Interviewer: The target is N-glycosylase/DNA lyase: MRELKGVRFKKNKAKYIIEARKTFTRENEIRIKSVISSFSDSKKAREWLVKNVKGMGYKEASHFLRNIGFGEDLAILDRHILKNLRLLGVIEDIPKTLTKKRYMEIENKMRKFSRKIGIPLSHLDLLFWSKETGEIFK

The starting minibinder is: LREFQEAHRRKMEIASRLTREQNRELMEAAFKALYLHARIIQGKPVDEREAQRLTDEFERLVEKYEREVEERERRARQ

Folding the sequences together gives this model.
């Protein structure tokens, strides 16, 4: 039963997060898109999302902005992307905790690499993700 | 590097018309070439002949699947 206690806590946390996102996404999506349309800088739009949408991290905000066509220059730093950034030598280590500071540092390194290699950041994202999964969309 | 960039662009143009396996093959070939190009732009040691060879292999695979897609779509129009 001790393992069940740990499992219940984990399940409850995941369920709570899913329900919160679902509720806020449906009820606030139009308002959020309206606010986002006021930004010319996708990084500022992402900061607003992280600050103002409960449960929204940098990865999730970047993914949301990408889906609405406003996040092409933002990195979605999931495990597949971090793995491949390390393999390519863009970063030396995959951090155990992806703090705001670390997220920005890695994204900036990826952006600089993108400019040097001449492949848009969003294309690098898809290339790494597709390599791992065989899918063409994230 | 320009050859790699162009092959990547062509791959992206056909990706939605390819199977999961074909896309996986293309992405693996692209990544192998990318790895060596990444070393070149970072100023790290690289066998430039190998970088060119892997780029050519990636381009050939893109070209192969471009032809397969065109042939399949031509037959479907009949």
């Amino acid at each position: 039963m001790r393992e069940l206690k740990g499992v219940r806590f984990k399940k409850n946390k995941a369920k709570y997060i899913i329900e919160a996102r679902k509720t806020f996404t449906r009820e606030n999506e139009i308002r959020i898109k309206s606010v986002i349309s006021s930004f010319s800088d996708s990084k500022k739009a992402r900061e607003w999302l992280v600050k103002n949408v409960k449960g929204m991290g940098y990865k999730e905000a970047s993914h949301f902005l990408r889906n609405i066509g406003f996040g092409e220059d933002l990195a979605i730093l999931d495990r597949h992307i971090l793995k491949n950034l390390r393999l390519l030598g863009v970063i030396e280590d995959i951090p155990k905790t992806l703090t705001k500071k670390r997220y920005m540092e890695i994204e900036n390194k990826m952006r600089k690499f993108s400019r040097k290699i001449g492949i848009p950041l969003s294309h690098l994202d898809l290339l790494f993700w597709s390599k791992e999964t065989g899918e063409i969309f994230k | 590097l320009r050859e790699f960039q162009e092959a990547h662009r062509r791959k992206m143009e056909i990706a939605s018309r390819l199977t999961r396996e074909q896309n996986r093959e293309l992405m693996e070939a692209a990544f192998k070439a990318l790895y060596l190009h990444a070393r070149i732009i970072q100023g790290k040691p690289v066998d430039e002949r190998e970088a060119q060879r892997l780029t050519d292999e990636f381009e050939r695979l893109v070209e192969k699947y471009e032809r397969e897609v065109e042939e399949r779509e031509r037959r479907a129009r009949q």

Designer: All structures and binding outcomes here are computed, not measured.

Interviewer: Take M to L at position 27, in the binder's second helix, where methionine rests on target L127 and S130. Would the modelled grip loosen?

Designer: No, it is predicted to stay about the same, so the starting design remains the incumbent. Leucine touches both residues too, and apparently one medium-sized hydrophobic side chain can stand in for the other.

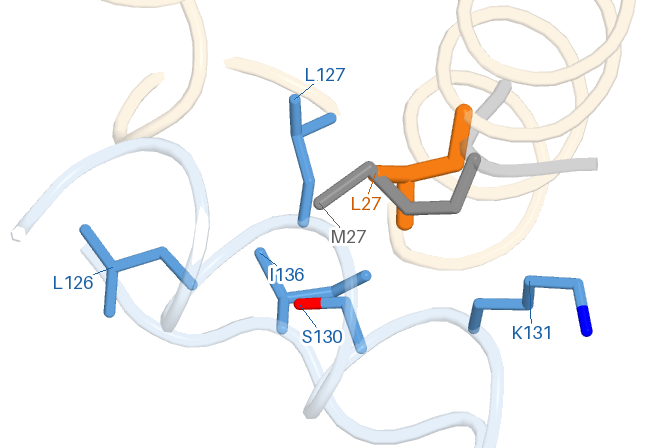
M to L at position 27 near target L127 and S130, with the old side chain gray, the new one orange and target residues blue. The close-ups each come from a single predicted structure, whose polar contacts are dashed; a bond that most other predictions lack is treated as absent in the text.

Interviewer: Consider F to G at position 4 with F to M at position 31. F4, in the first helix, meets target I119, while F31, in the second, meets target N84, L87, F128 and K131. Should this mutant rank below the incumbent?

Designer: Yes, predicted binding is far worse, and no reliable bound arrangement emerges. Two aromatic rings disappear and glycine can destabilize a helix, but this pair cannot separate those effects.

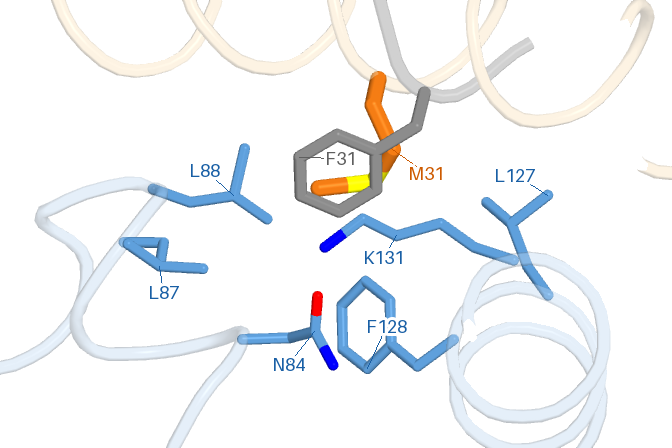
F to M at position 31, with target N84, L87, F128 and K131.

Interviewer: In the second helix, N23 touches target I136 and H37 grazes target I117. Do N to F at position 23 and H to Y at position 37 improve predicted sticking?

Designer: Yes, computed binding improves, making this the incumbent. F23 covers target S130 as well as I136, while Y37 still only grazes I117. Binder L34 gains target L127, though Y35 loses target L87 and I41 loses target F113. A ring plausibly suits hydrophobic I136, but neither mutation can take sole credit.

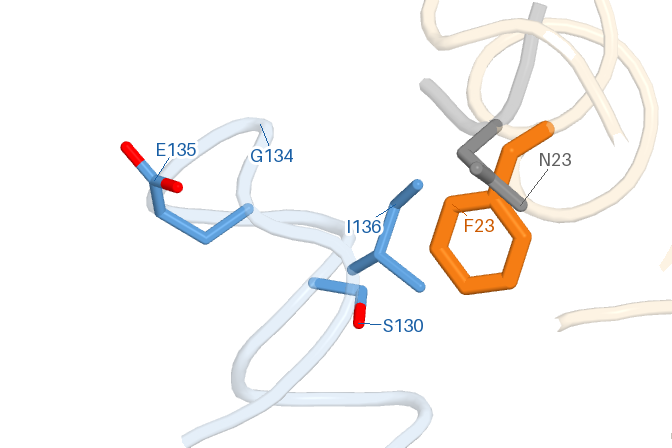
N to F at position 23, with target S130 and I136.

Interviewer: Q5, in the first helix, hydrogen-bonds to the backbone of target I117 and lies against G118. Loop residue L18 has no lasting target contact. Would Q to N at position 5 with L to W at position 18 weaken the modelled hold?

Designer: Yes, the predicted hold is far weaker. N5 keeps the hydrogen bond but loses G118, W18 merely brushes target I136, and binder H8 stops packing against target H123. The shorter amide might shift the first helix, though the bulky tryptophan could also be responsible.

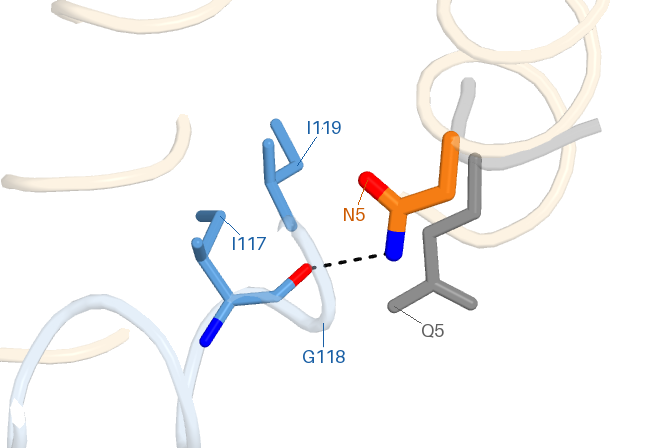
Q to N at position 5, with target I117, G118 and I119.

Interviewer: What about F to T at position 4 alone, where the ring lies on target I119? Is worse binding expected?

Designer: Yes, far worse, and the prediction finds no dependable placement. Small, polar threonine probably cannot replace the ring's hydrophobic cover. Losing F4 may therefore have been enough to sink the earlier glycine mutant too.

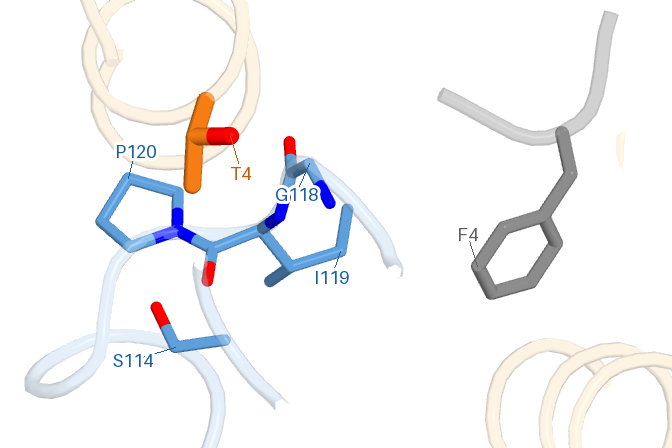
F to T at position 4, laid onto the earlier design's pose, near target G118, I119 and P120.

Interviewer: Does M to F at position 27, over target L127 and S130, help the modelled binder stick?

Designer: No, predicted binding stays roughly where it was, and we keep methionine. The ring reaches the same partners, while binder L34 loses target L127. Extra bulk seems tolerated but unrewarded.

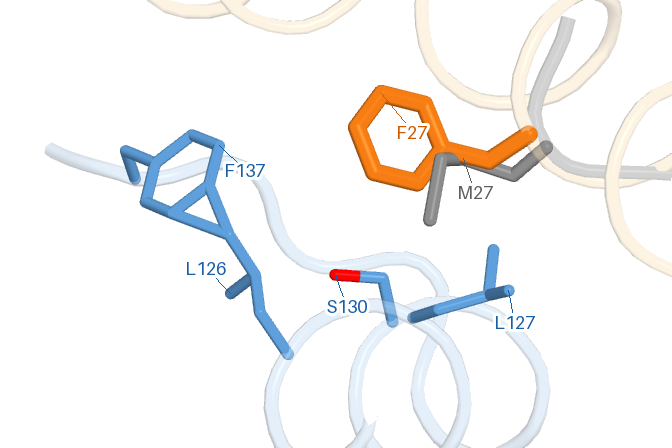
M to F at position 27, with target L126, L127 and S130.

Interviewer: L34, in the second helix, sits against target F113, I117 and L127. Would L to F at position 34 cost any predicted grip?

Designer: Yes, the computed grip loosens. F34 adds target L124 and F128, and binder I41 and Q42 gain target F113. However, F31 loses target L87, and Q42 loses target G89 and its hydrogen bond to the L88 backbone. The larger ring probably displaces its neighbors, so touching more residues need not mean fitting better.

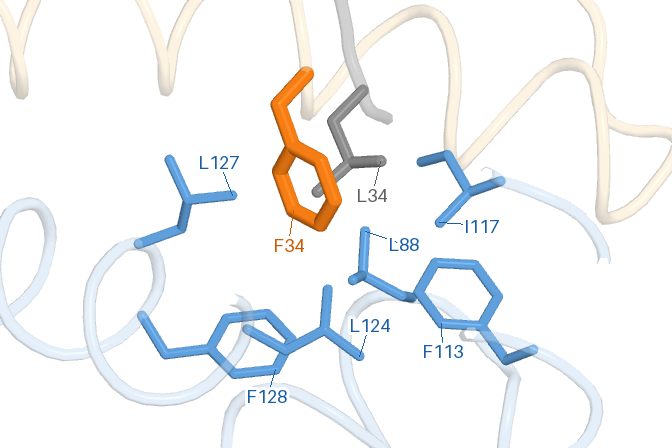
L to F at position 34, with target F113, I117, L124, L127 and F128.

Interviewer: Take Q to I at position 5 with A to F at position 38. Q5 contacts target I117 and G118, and A38, in the second helix, nestles against target L88 and F113. Should this fall behind the incumbent?

Designer: Yes, it is predicted to bind far worse, with no convincing complex. Isoleucine's side chain cannot hydrogen-bond, and phenylalanine may overcrowd a space that fits alanine. Either could be responsible.

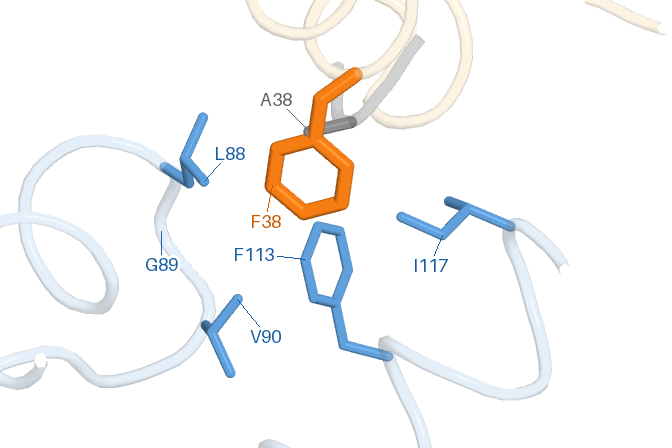
A to F at position 38, with target L88 and F113.

Interviewer: In the incumbent, F31 spans target L87, L88, L127, F128 and K131. Does F to L at position 31 improve computed binding?

Designer: No, it makes predicted binding worse. Leucine retains only F128 and K131, and binder L34 loses target L127. This broad patch seems to need a ring's reach, beyond hydrophobicity alone.

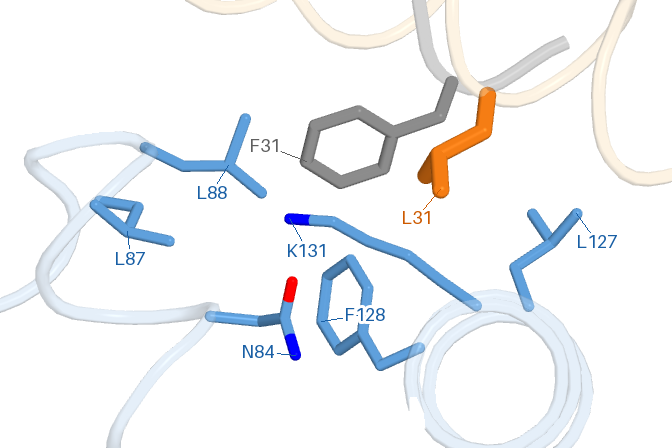
F to L at position 31, with target L87, L88, L127, F128 and K131.

Interviewer: Would Q to W at position 5 with Y to V at position 35 loosen the predicted grip? Q5 bonds to target I117's backbone, and Y35, in the second helix, leans on target L88.

Designer: Yes, the modelled grip is far weaker, and no trustworthy binding position appears. Tryptophan may be too bulky for glutamine's place, or valine too short to reach L88. The pair leaves that open.

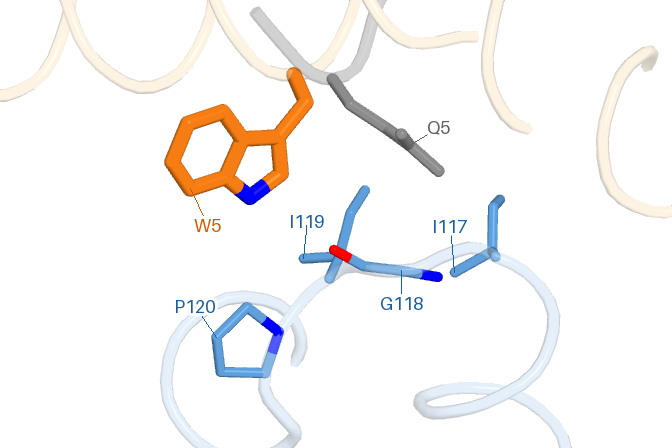
Q to W at position 5, with target I117, G118 and I119.

Interviewer: Q42, late in the second helix, hydrogen-bonds to the backbone of target L88 and touches G89. Should Q to N at position 42 be predicted to bind worse?

Designer: No, it is expected to roughly match the incumbent, which stays. Asparagine loses G89 but keeps the hydrogen bond, suggesting that the amide matters more than its length.

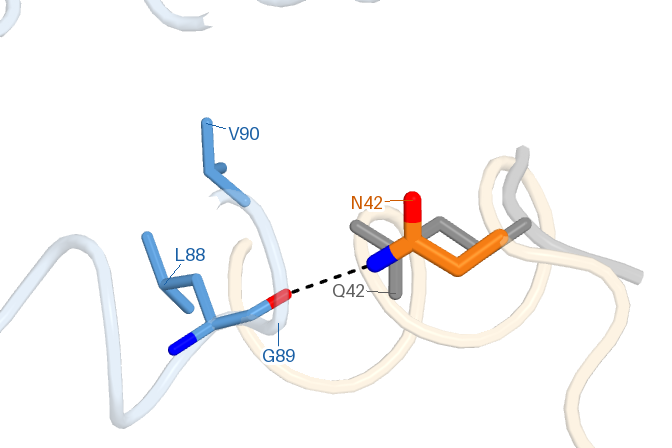
Q to N at position 42, with target L88 and G89.

Interviewer: I41, in the second helix, contacts target K116 and I117, while loop residue K44 skims target G89. Do I to H at position 41 and K to L at position 44 strengthen modelled binding?

Designer: No, predicted binding becomes far worse. H41 keeps K116 but trades I117 for target F113, L44 makes no persistent contact, and binder M12 loses target H123. Polar histidine may suit this largely hydrophobic patch poorly, but losing the lysine could contribute.

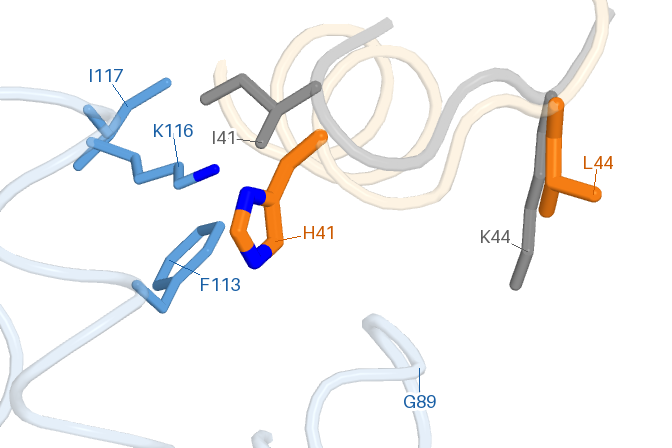
I to H at position 41 and K to L at position 44, with target G89, F113, K116 and I117.

Interviewer: M12, in the first helix, rests on target H123. Would M to E at position 12 reduce the computed grip?

Designer: No, the predicted grip is about the same, and methionine stays. Glutamate still lies against H123, so this contact seems to tolerate a charge.

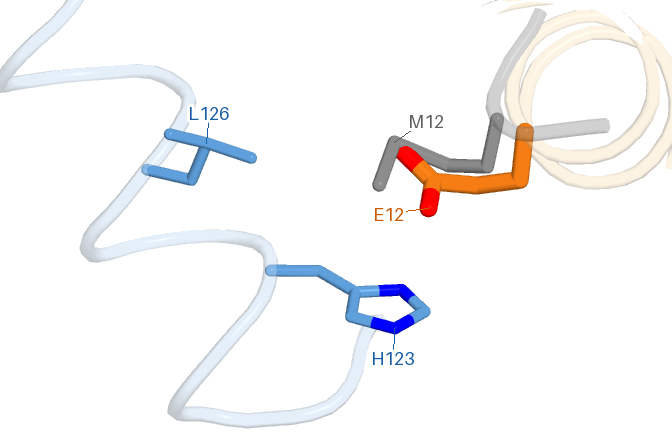
M to E at position 12, with target H123 and L126.

Interviewer: L1, at the binder's N-terminus, touches target I117. Is L to F at position 1 expected to trail the incumbent?

Designer: Yes, it is predicted to bind worse. Phenylalanine also touches I117, so the contacts leave the drop unexplained.

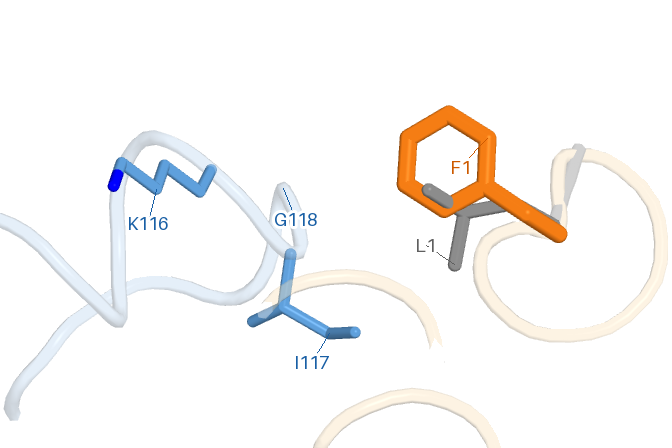
L to F at position 1, with target K116, I117 and G118.

Interviewer: Does F to Y at position 31, on the patch formed by target L87, L88, L127, F128 and K131, improve predicted sticking?

Designer: Yes, modelled binding improves, and this becomes the incumbent. Y31 keeps L88, F128 and K131, and now packs against and hydrogen-bonds to target N84. It gives up L87 and L127, and binder L34 also loses L127. Tyrosine probably succeeds by retaining the ring that leucine lacked while offering N84 a hydroxyl.

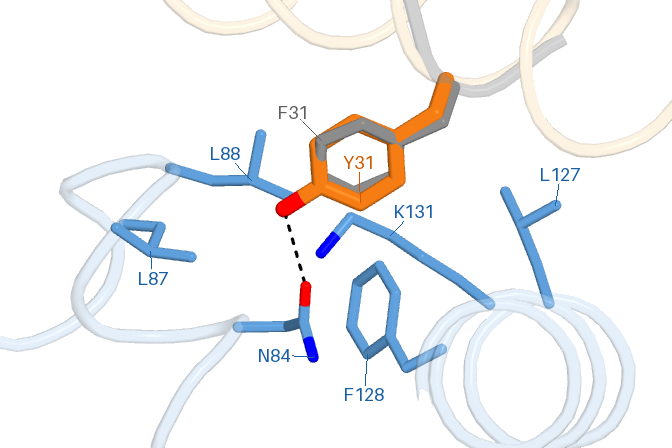
F to Y at position 31, with target N84, L88, F128 and K131.

Interviewer: I41 now contacts target F113 and K116. Would I to V at position 41 weaken the modelled hold?

Designer: No, the predicted hold is about the same, so isoleucine stays. Valine keeps both partners and adds target I117. Binder Y31 and L34 regain target L127, while L34 loses F113 and Y37 loses I117. A smaller branched hydrophobic residue seems sufficient.

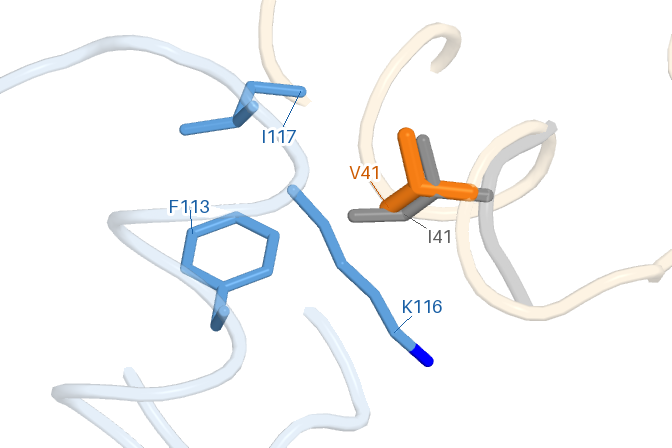
I to V at position 41, with target F113, K116 and I117.

Interviewer: Y37 now rests on target I117, while I40, on the same helix, has no regular target contact. Should Y to H at position 37 with I to A at position 40 lower predicted binding?

Designer: No, computed binding is about level, and the incumbent stands. H37 only brushes I117, and A40 stays clear of the target. Binder Y31 gains target L127 and L34 loses target F113. This hints that F23 drove the earlier paired gain, though the added alanine prevents a clean comparison.

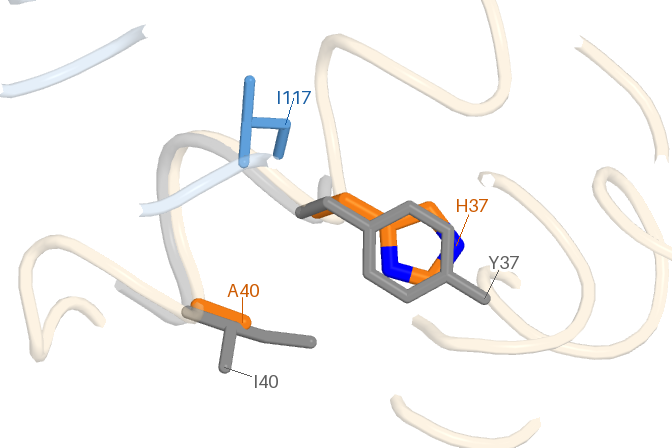
Y to H at position 37 and I to A at position 40, with target I117.

Interviewer: M27 now touches target L127, S130 and K131. Does M to V at position 27 make the modelled binder stick better?

Designer: Yes, predicted binding improves, and this mutant becomes the incumbent. Valine touches the same residues, so the contacts don't explain the gain. Its compact shape may fit better, but leucine and phenylalanine were compared in earlier backgrounds.

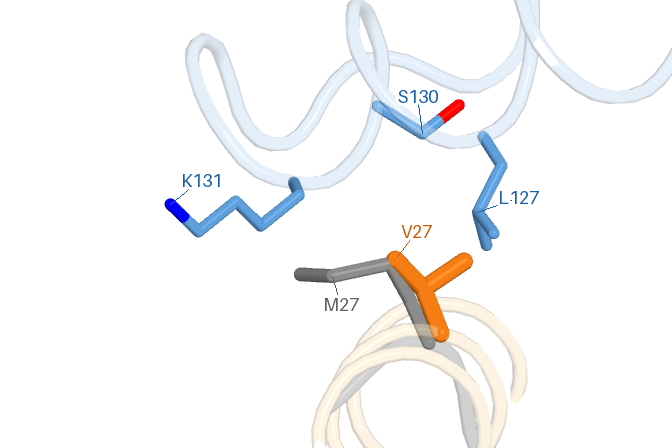
M to V at position 27, with target L127, S130 and K131.

Interviewer: Which design is best overall?

Designer: That one, which carries F23, V27, Y31 and Y37. It has a confidently modelled interface and is predicted to bind far better than the start.

Its sequence is: LREFQEAHRRKMEIASRLTREQFRELVEAAYKALYLYARIIQGKPVDEREAQRLTDEFERLVEKYEREVEERERRARQ

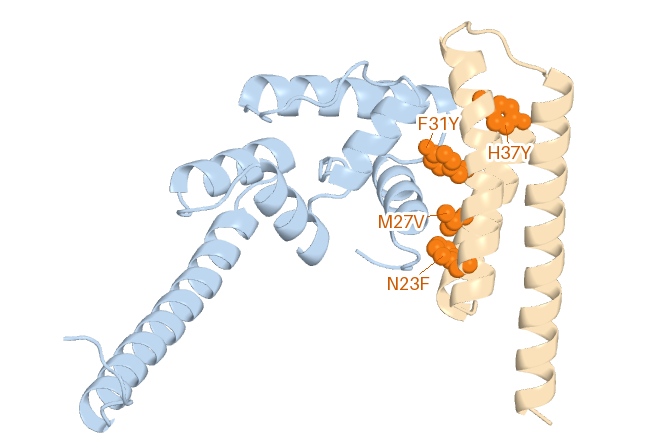
The final complex, with the target pale blue, the binder pale orange and side chains that differ from the start as orange spheres.

Interviewer: What does this target want from a binder?

Designer: The predictions favor hydrophobic side chains of the right size, supported by hydrogen bonds. On the second helix, that means tyrosine at 31 reaching target N84 and F128, valine at 27 on target L127, and leucine at 34 against target F113 and I117. Position 41 takes isoleucine or valine, and 42 takes either amide for target L88's backbone. Phenylalanine at 23 probably helps by covering target I136.

On the first helix, they favor phenylalanine at 4 on target I119. Q5 is prudent to keep, as are A38 and Y35, although each was changed only in pairs. Binder H8 and R20 pair with target H123 and E135 but were never varied, while 12 and 37 appear permissive.

The predictions argue against losing the rings at 4 or 31, and against replacing leucine with phenylalanine at 1 or 34.